# Side-chain swaps in a minibinder against a molybdopterin synthase sulfur carrier subunit

Target, the molybdopterin synthase sulfur carrier subunit from Alphaproteobacteria: MIIKYFSWVKDIVGKSEETISISPDIDTPEKLIDFLITKNEQYKKAFSKRATIKVAQNKIYISKSTKIKNDDEIAFFPPVTGG

Starting minibinder, 94 residues: DSLSKEELKEILEKLKHSTKTQEEMFEEVLNSKELSPKEKKEWFEIMFDMMQVQLKLWKALGKYFEQSKFSEEAKKYFKRFMKVRPKVYKEVNQ

In silico complex, binder last:
Amino acid sequence: MIIKYFSWVKDIVGKSEETISISPDIDTPEKLIDFLITKNEQYKKAFSKRATIKVAQNKIYISKSTKIKNDDEIAFFPPVTGG
Amino acid sequence: DSLSKEELKEILEKLKHSTKTQEEMFEEVLNSKELSPKEKKEWFEIMFDMMQVQLKLWKALGKYFEQSKFSEEAKKYFKRFMKVRPKVYKEVNQ
Repeated sequence: MIIKYFSWVKDIVGKSEETISISPDIDTPEKLIDFLITKNEQYKKAFSKRATIKVAQNKIYISKSTKIKNDDEIAFFPPVTGG
Repeated sequence: DSLSKEELKEILEKLKHSTKTQEEMFEEVLNSKELSPKEKKEWFEIMFDMMQVQLKLWKALGKYFEQSKFSEEAKKYFKRFMKVRPKVYKEVNQ
């Protein structure tokens, strides 16, 4: 899975993109965020207001309950305001 | 090879959701008092790149897109985005 981070999420995480292999059980953006926040304090801080973060799957905006796969490109877009 | 009617309907629903989300982001960027002109330009570049994928889906859906009530709303948003984009870029150059 390719994950791209934009704006202040990118700044807090410290990278613009990464490639990871995830468990098949992590099949929604909601579950992906749950996994990412366990990585370290920077991820936890970046996703602390997760309800405000928009997600895209292969450059199409999706809901946090949409099914995702390991061969997807997932992008996280924080709210523009308050950044 | 050809998509079924069910697959076309699913793609149309995804397109509706994605366009609505992008409209929300567009309004947030446009109305922000916190973003610099350079930051607004960077956001518009991202939104334009993603919009190109949406335009390809419009074309692929053809009549299923054009016959939906959504098509007029989507075209109205696209026109407004394209009118505003040069203004955002002009502010960076000043």

The binder's first two helices cover target K54, the loop from K59 to S63, the strand residues F6 and F77, and the tail around V80. Structures and binding effects here are model predictions, and experiments might show otherwise. Each mutant is made from and compared with the best design so far, called the template.

## D49→W

Binder D49, in helix 2, forms a salt bridge with target K59. Carrying D49→W, the binder forms a weaker predicted interaction than the template does. The tryptophan lies against target K4, F6, K59 and A75, but this packing apparently cannot replace the charge pair.

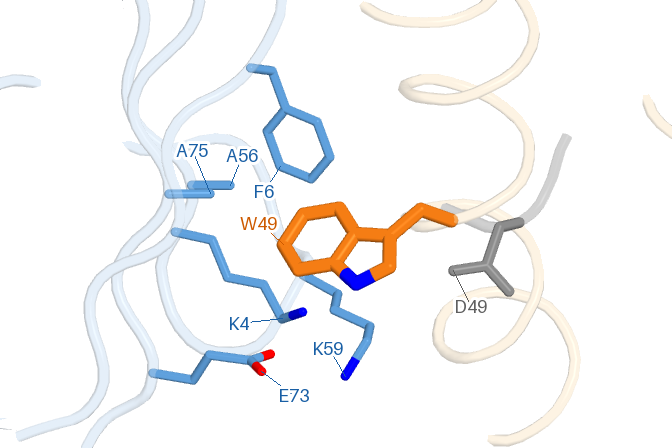
D49→W, with the old side chain gray, the new one orange, and target residues including F6 and K59 blue. Here and below, any dashes link polar atoms that lie close in one sampled model; the text counts only contacts that most of the models share.

## Q22→L and Y89→E

Binder Q22, in helix 1, rests on target Y61, while Y89 in helix 3 has no lasting contact. When both swaps are introduced, the modelled complex is tighter, and this mutant becomes the template. L22 only grazes Y61 and E89 stays off the target, so the contacts do not explain the gain.

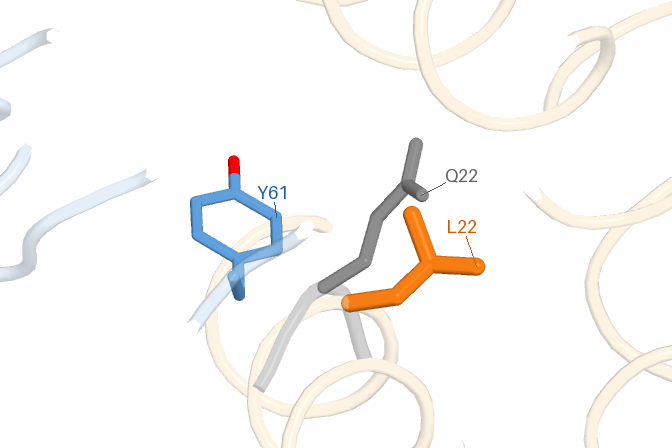
Q22→L beside target Y61.

## S4→T, L22→S and W43→L

Binder W43, in helix 2, meets target S7 and F77, L22 grazes target Y61, and loop residue S4 is outside the interface. By the model's reckoning, this mutant is a weaker binder than the template. S22 contacts Y61, but L43 merely brushes target V80. Losing the large aromatic ring is one plausible cause.

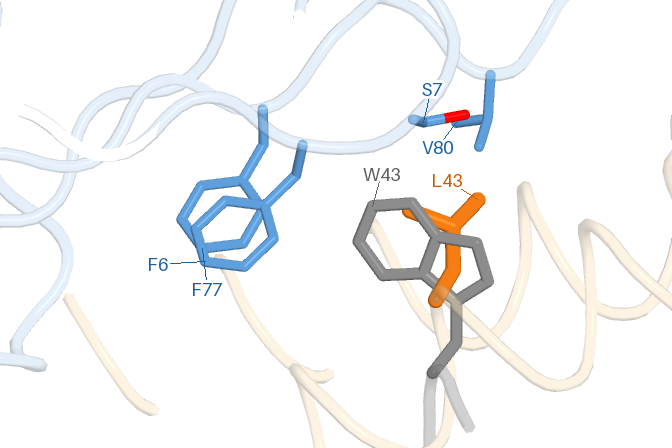
W43→L with target F6, S7, F77 and V80.

## E28→L, V29→L and L35→F

These three binder positions surround target V80, and E28 also pairs with target K54. Predicted binding is essentially unaffected by the swaps, and the template stays. All three replacements touch V80, while binder E24 picks up a salt bridge to K54, perhaps compensating for E28.

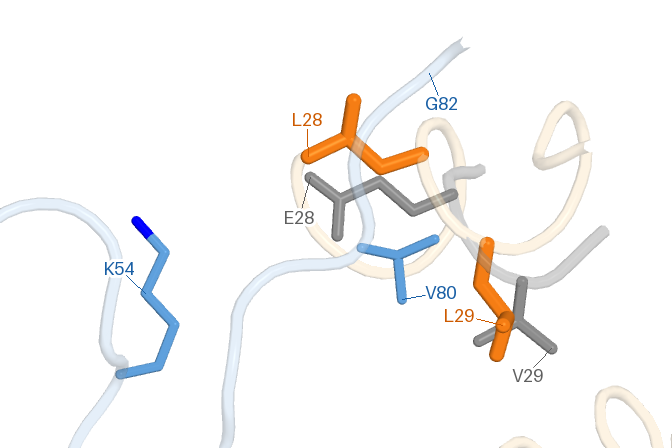
E28→L and V29→L with target K54, V80 and G82.

## S18→E, S32→P and I46→L

Binder S18, in helix 1, hydrogen-bonds to the backbone of target Y61. Loop residue S32 skims target T81, and I46 in helix 2 sits against target F6 and F77. With the template as the baseline, the swaps sharply lower predicted affinity. No reliable binding geometry emerges, though glutamate may fit poorly where serine approached the backbone.

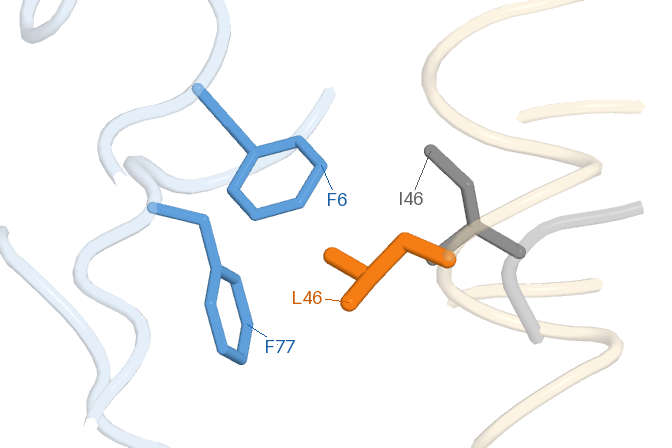
I46→L with target F6 and F77.

## K14→L, E28→P and V53→L

Binder K14, in helix 1, hydrogen-bonds to target Q57 and touches I62 and T66. Binder E28 meets target K54 and V80, and V53 meets target K59. Carrying these swaps, the binder forms a far weaker predicted interaction. Its placement is uncertain; proline may disrupt helix 1, and the lost lysine may also matter.

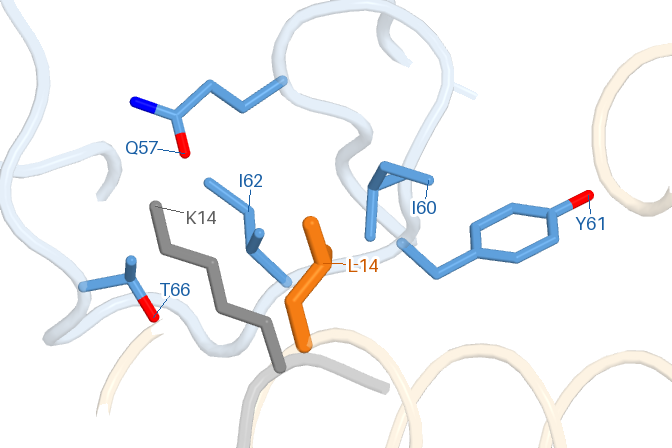
K14→L, laid onto the template's pose, with target Q57, I62 and T66.

## S18→F and M50→W

Binder S18 bonds to target Y61, while M50 in helix 2 lies among target K59, Y61 and F77. When both aromatics are introduced, the computed complex is much weaker. There is no dependable arrangement to inspect, but crowding at either position is plausible.

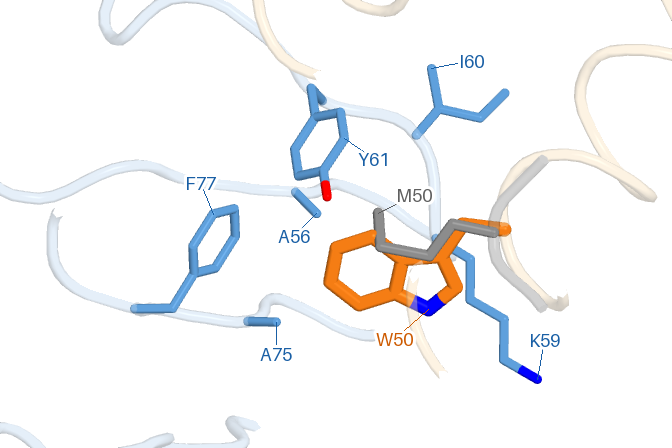
M50→W among target K59, Y61 and F77.

## H17→G

Binder H17, in helix 1, covers target Y61, I62 and S63 and hydrogen-bonds to the I62 backbone. The model rates H17→G a weaker binder than the template. Glycine keeps none of these contacts and may also loosen the helix.

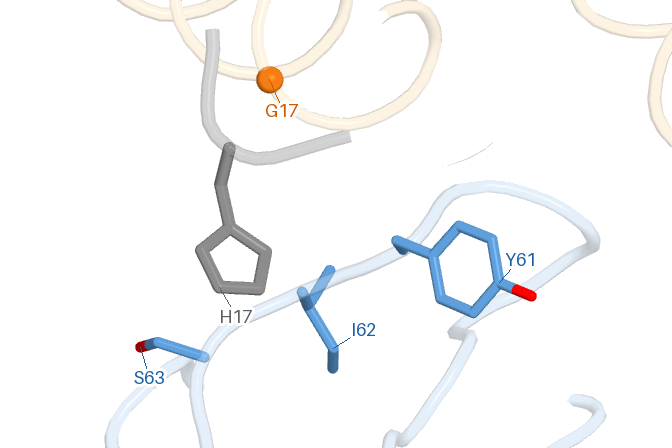
H17→G with target Y61, I62 and S63.

## M25→E

Binder M25, in helix 1, lies against target K54 and Y61. Predicted binding is enhanced by M25→E, which joins the template. The glutamate still touches Y61, adds a hydrogen bond to it, and takes over the K54 salt bridge from binder E28. A carboxylate probably suits this lysine and tyrosine pair better than a nonpolar chain.

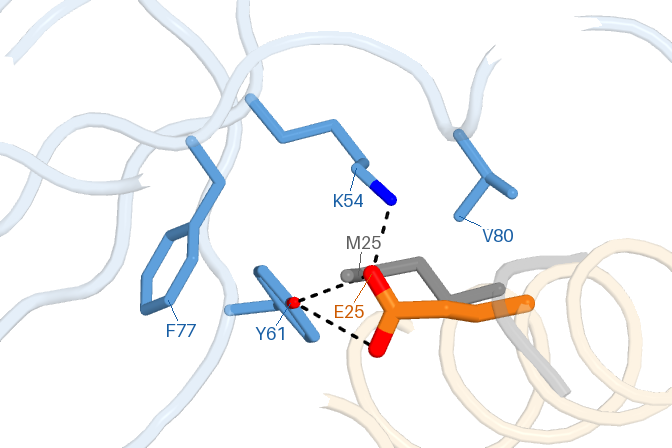
M25→E with target K54 and Y61.

## H17→I and T21→F

Binder H17 spans target Y61 to S63, and T21, one turn along, touches Y61. Relative to the template, the swaps greatly lower computed affinity. F21 reaches target K54 and Y61, but I17 retains only I62. Reduced loop coverage, excess bulk at 21, or both may be responsible.

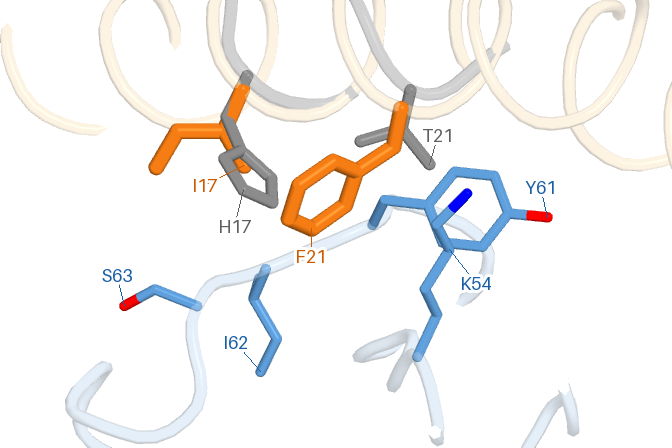
H17→I and T21→F with target K54, Y61, I62 and S63.

## H17→G alongside E25

In the template containing E25, binder H17 still covers target Y61, I62 and S63. Carrying H17→G, the binder again forms a weaker predicted interaction. The contacts at 17 vanish, suggesting that the histidine remains useful alongside the new salt bridge.

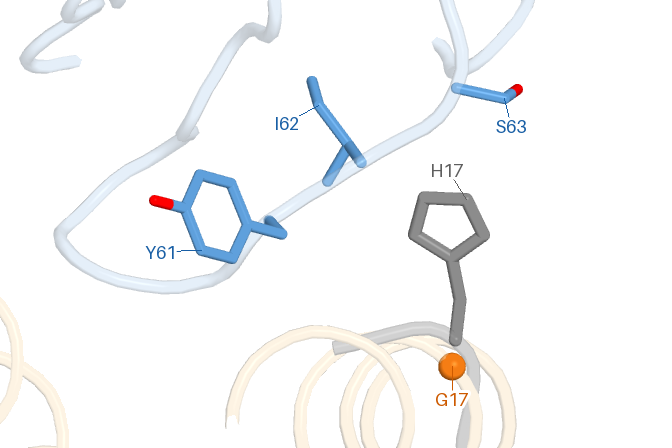
H17→G beside target Y61, I62 and S63.

## L55→K

Binder L55, in helix 2, makes no persistent target contact. When L55→K is introduced, the modelled complex is about as tight as before, and the template is retained. Lysine also stays clear of the target, which likely explains the tolerance.

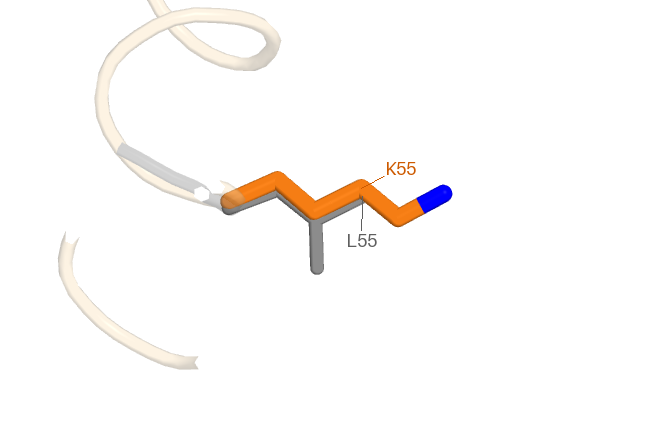
L55→K, with no target residue near enough to draw.

## K14→R, S18→A and S32→H

Binder K14 and S18 hydrogen-bond to target Q57 and Y61 respectively, while S32 has no stable partner. By the model's reckoning, this mutant binds far more weakly than the template. R14 shifts to target T66, A18 still touches Y61, and H32 reaches target V80 and T81. The two lost hydrogen bonds may outweigh the added packing.

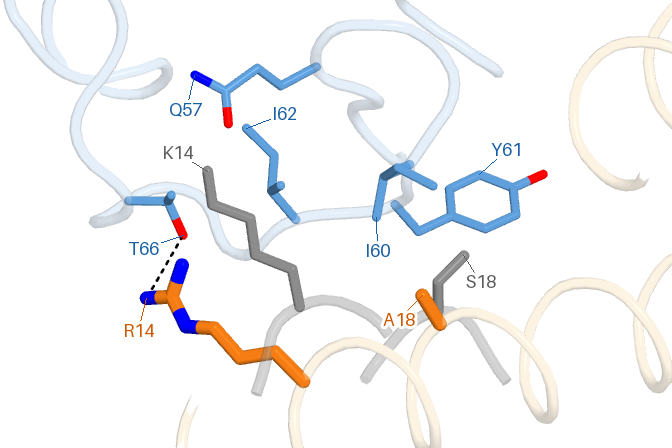
K14→R and S18→A with target Q57, Y61 and T66.

## L22→I, E25→M and E34→Y

Binder L22 touches target Y61, E25 bonds to target K54 and Y61, and loop residue E34 skims target T81 and G82. Predicted binding is diminished by these swaps. I22 keeps its contact and Y34 brushes G82, while M25 offers packing without polar bonds. Reversing the earlier gain at 25 is the likeliest cause.

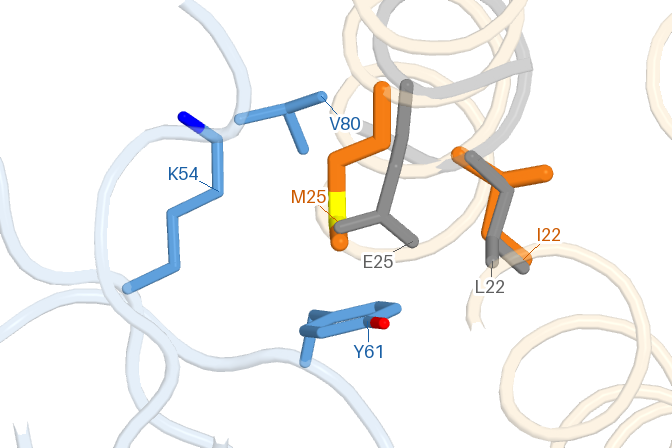
E25→M and L22→I with target K54, Y61 and V80.

## L15→K, L22→G and Q54→K

In helix 1, binder L15 grazes target I60 and L22 meets target Y61. Binder Q54, in helix 2, touches I60 and hydrogen-bonds to the backbone of target K59. Against the template, the swaps steeply lower predicted affinity. The model cannot place the binder reliably; added positive charge near K59 or a glycine within the helix could contribute.

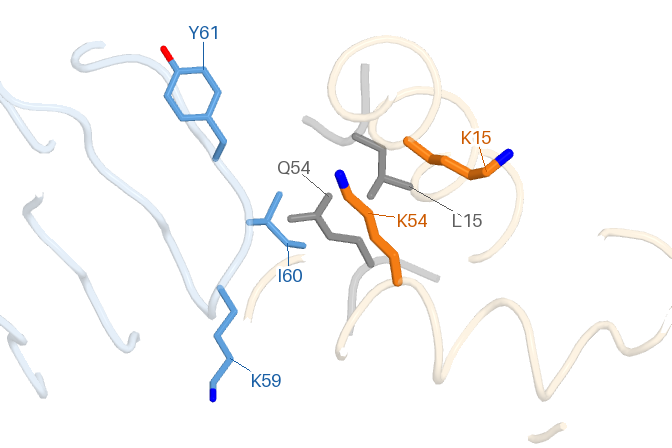
Q54→K and L15→K with target K59, I60 and Y61.

## K14→Y

Binder K14 hydrogen-bonds to target Q57 and lies along target I62. Carrying K14→Y, the binder forms a much weaker predicted interaction. Tyrosine trades both contacts for target T66, as arginine did, suggesting that lysine's slender chain and terminal amine fit this spot particularly well.

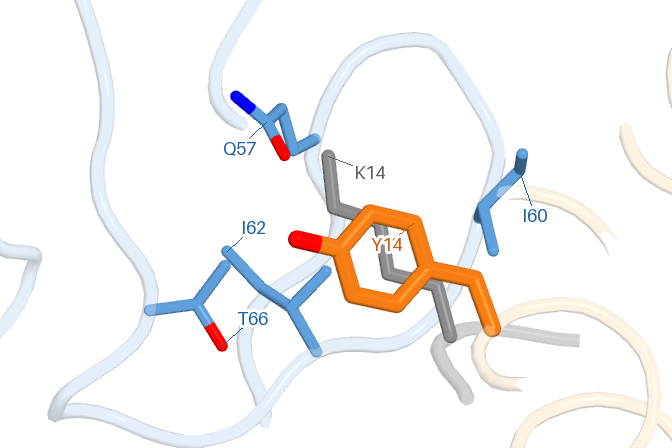
K14→Y with target Q57, I62 and T66.

## S2→N, T21→V and A60→I

Binder T21 rests on target Y61, whereas S2 in the opening loop and A60 in helix 2 lack lasting contacts. When the swaps are introduced, the predicted complex is tighter, and this mutant becomes the template. Of the new residues only V21 touches the target, still at Y61. Replacing a hydroxyl with a methyl may suit the ring, but no swap is tested alone.

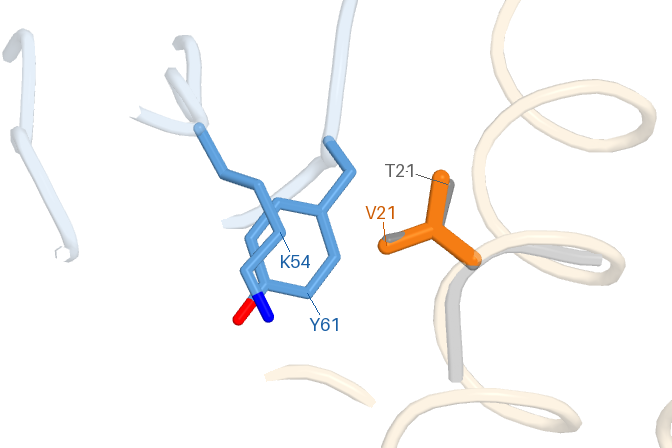
T21→V with target K54 and Y61.

## D1→S and L3→Y

Binder D1 and L3 lie in the opening loop, outside the interface. The model rates this mutant a far weaker binder than the template. Neither new residue engages the target, yet binder K14 and H17 lose packing against target I62, and H17 against Y61. The effect seems indirect, and its cause is unclear.

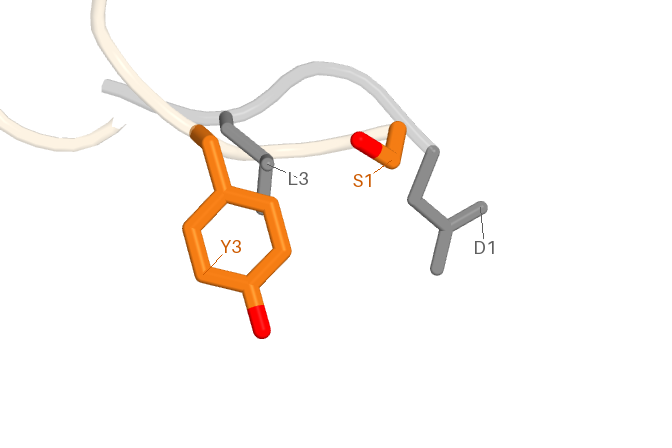
D1→S and L3→Y, with no target residue near enough to draw.

## The final design and what the target wants

The best design carries S2→N, T21→V, Q22→L, M25→E, A60→I and Y89→E, and is predicted to bind far better than the start.

Final sequence: DNLSKEELKEILEKLKHSTKVLEEEFEEVLNSKELSPKEKKEWFEIMFDMMQVQLKLWKILGKYFEQSKFSEEAKKYFKRFMKVRPKVEKEVNQ

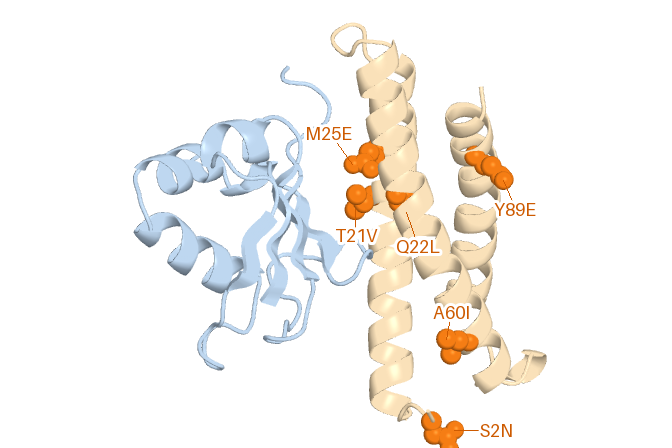
The final complex, with the target pale blue, the binder pale orange, and side chains that differ from the start as orange spheres.

The predictions favor a first helix that follows the target loop around Y61. Single swaps support lysine at binder position 14 for target Q57, histidine at 17 across target Y61 to S63, and glutamate at 25 for target K54 and Y61. Combined swaps suggest, less directly, a small hydrogen-bonding serine at 18 and modest nonpolar side chains at 21 and 22.

On helix 2, the predictions favor aspartate over tryptophan at 49, opposite target K59. Binder W43 and I46 cover the nonpolar patch around target F77, while binder M50 and Q54 hold the loop at target K59 and I60, although none of these four is tested alone.

The predictions argue against exchanging the polar contacts at binder positions 14, 17, 25 and 49 for packing alone. More tentatively, they disfavor aromatic bulk at 18, 21 or 50, and glycine or proline within helix 1. Even positions that make no target contact cannot be assumed free to change.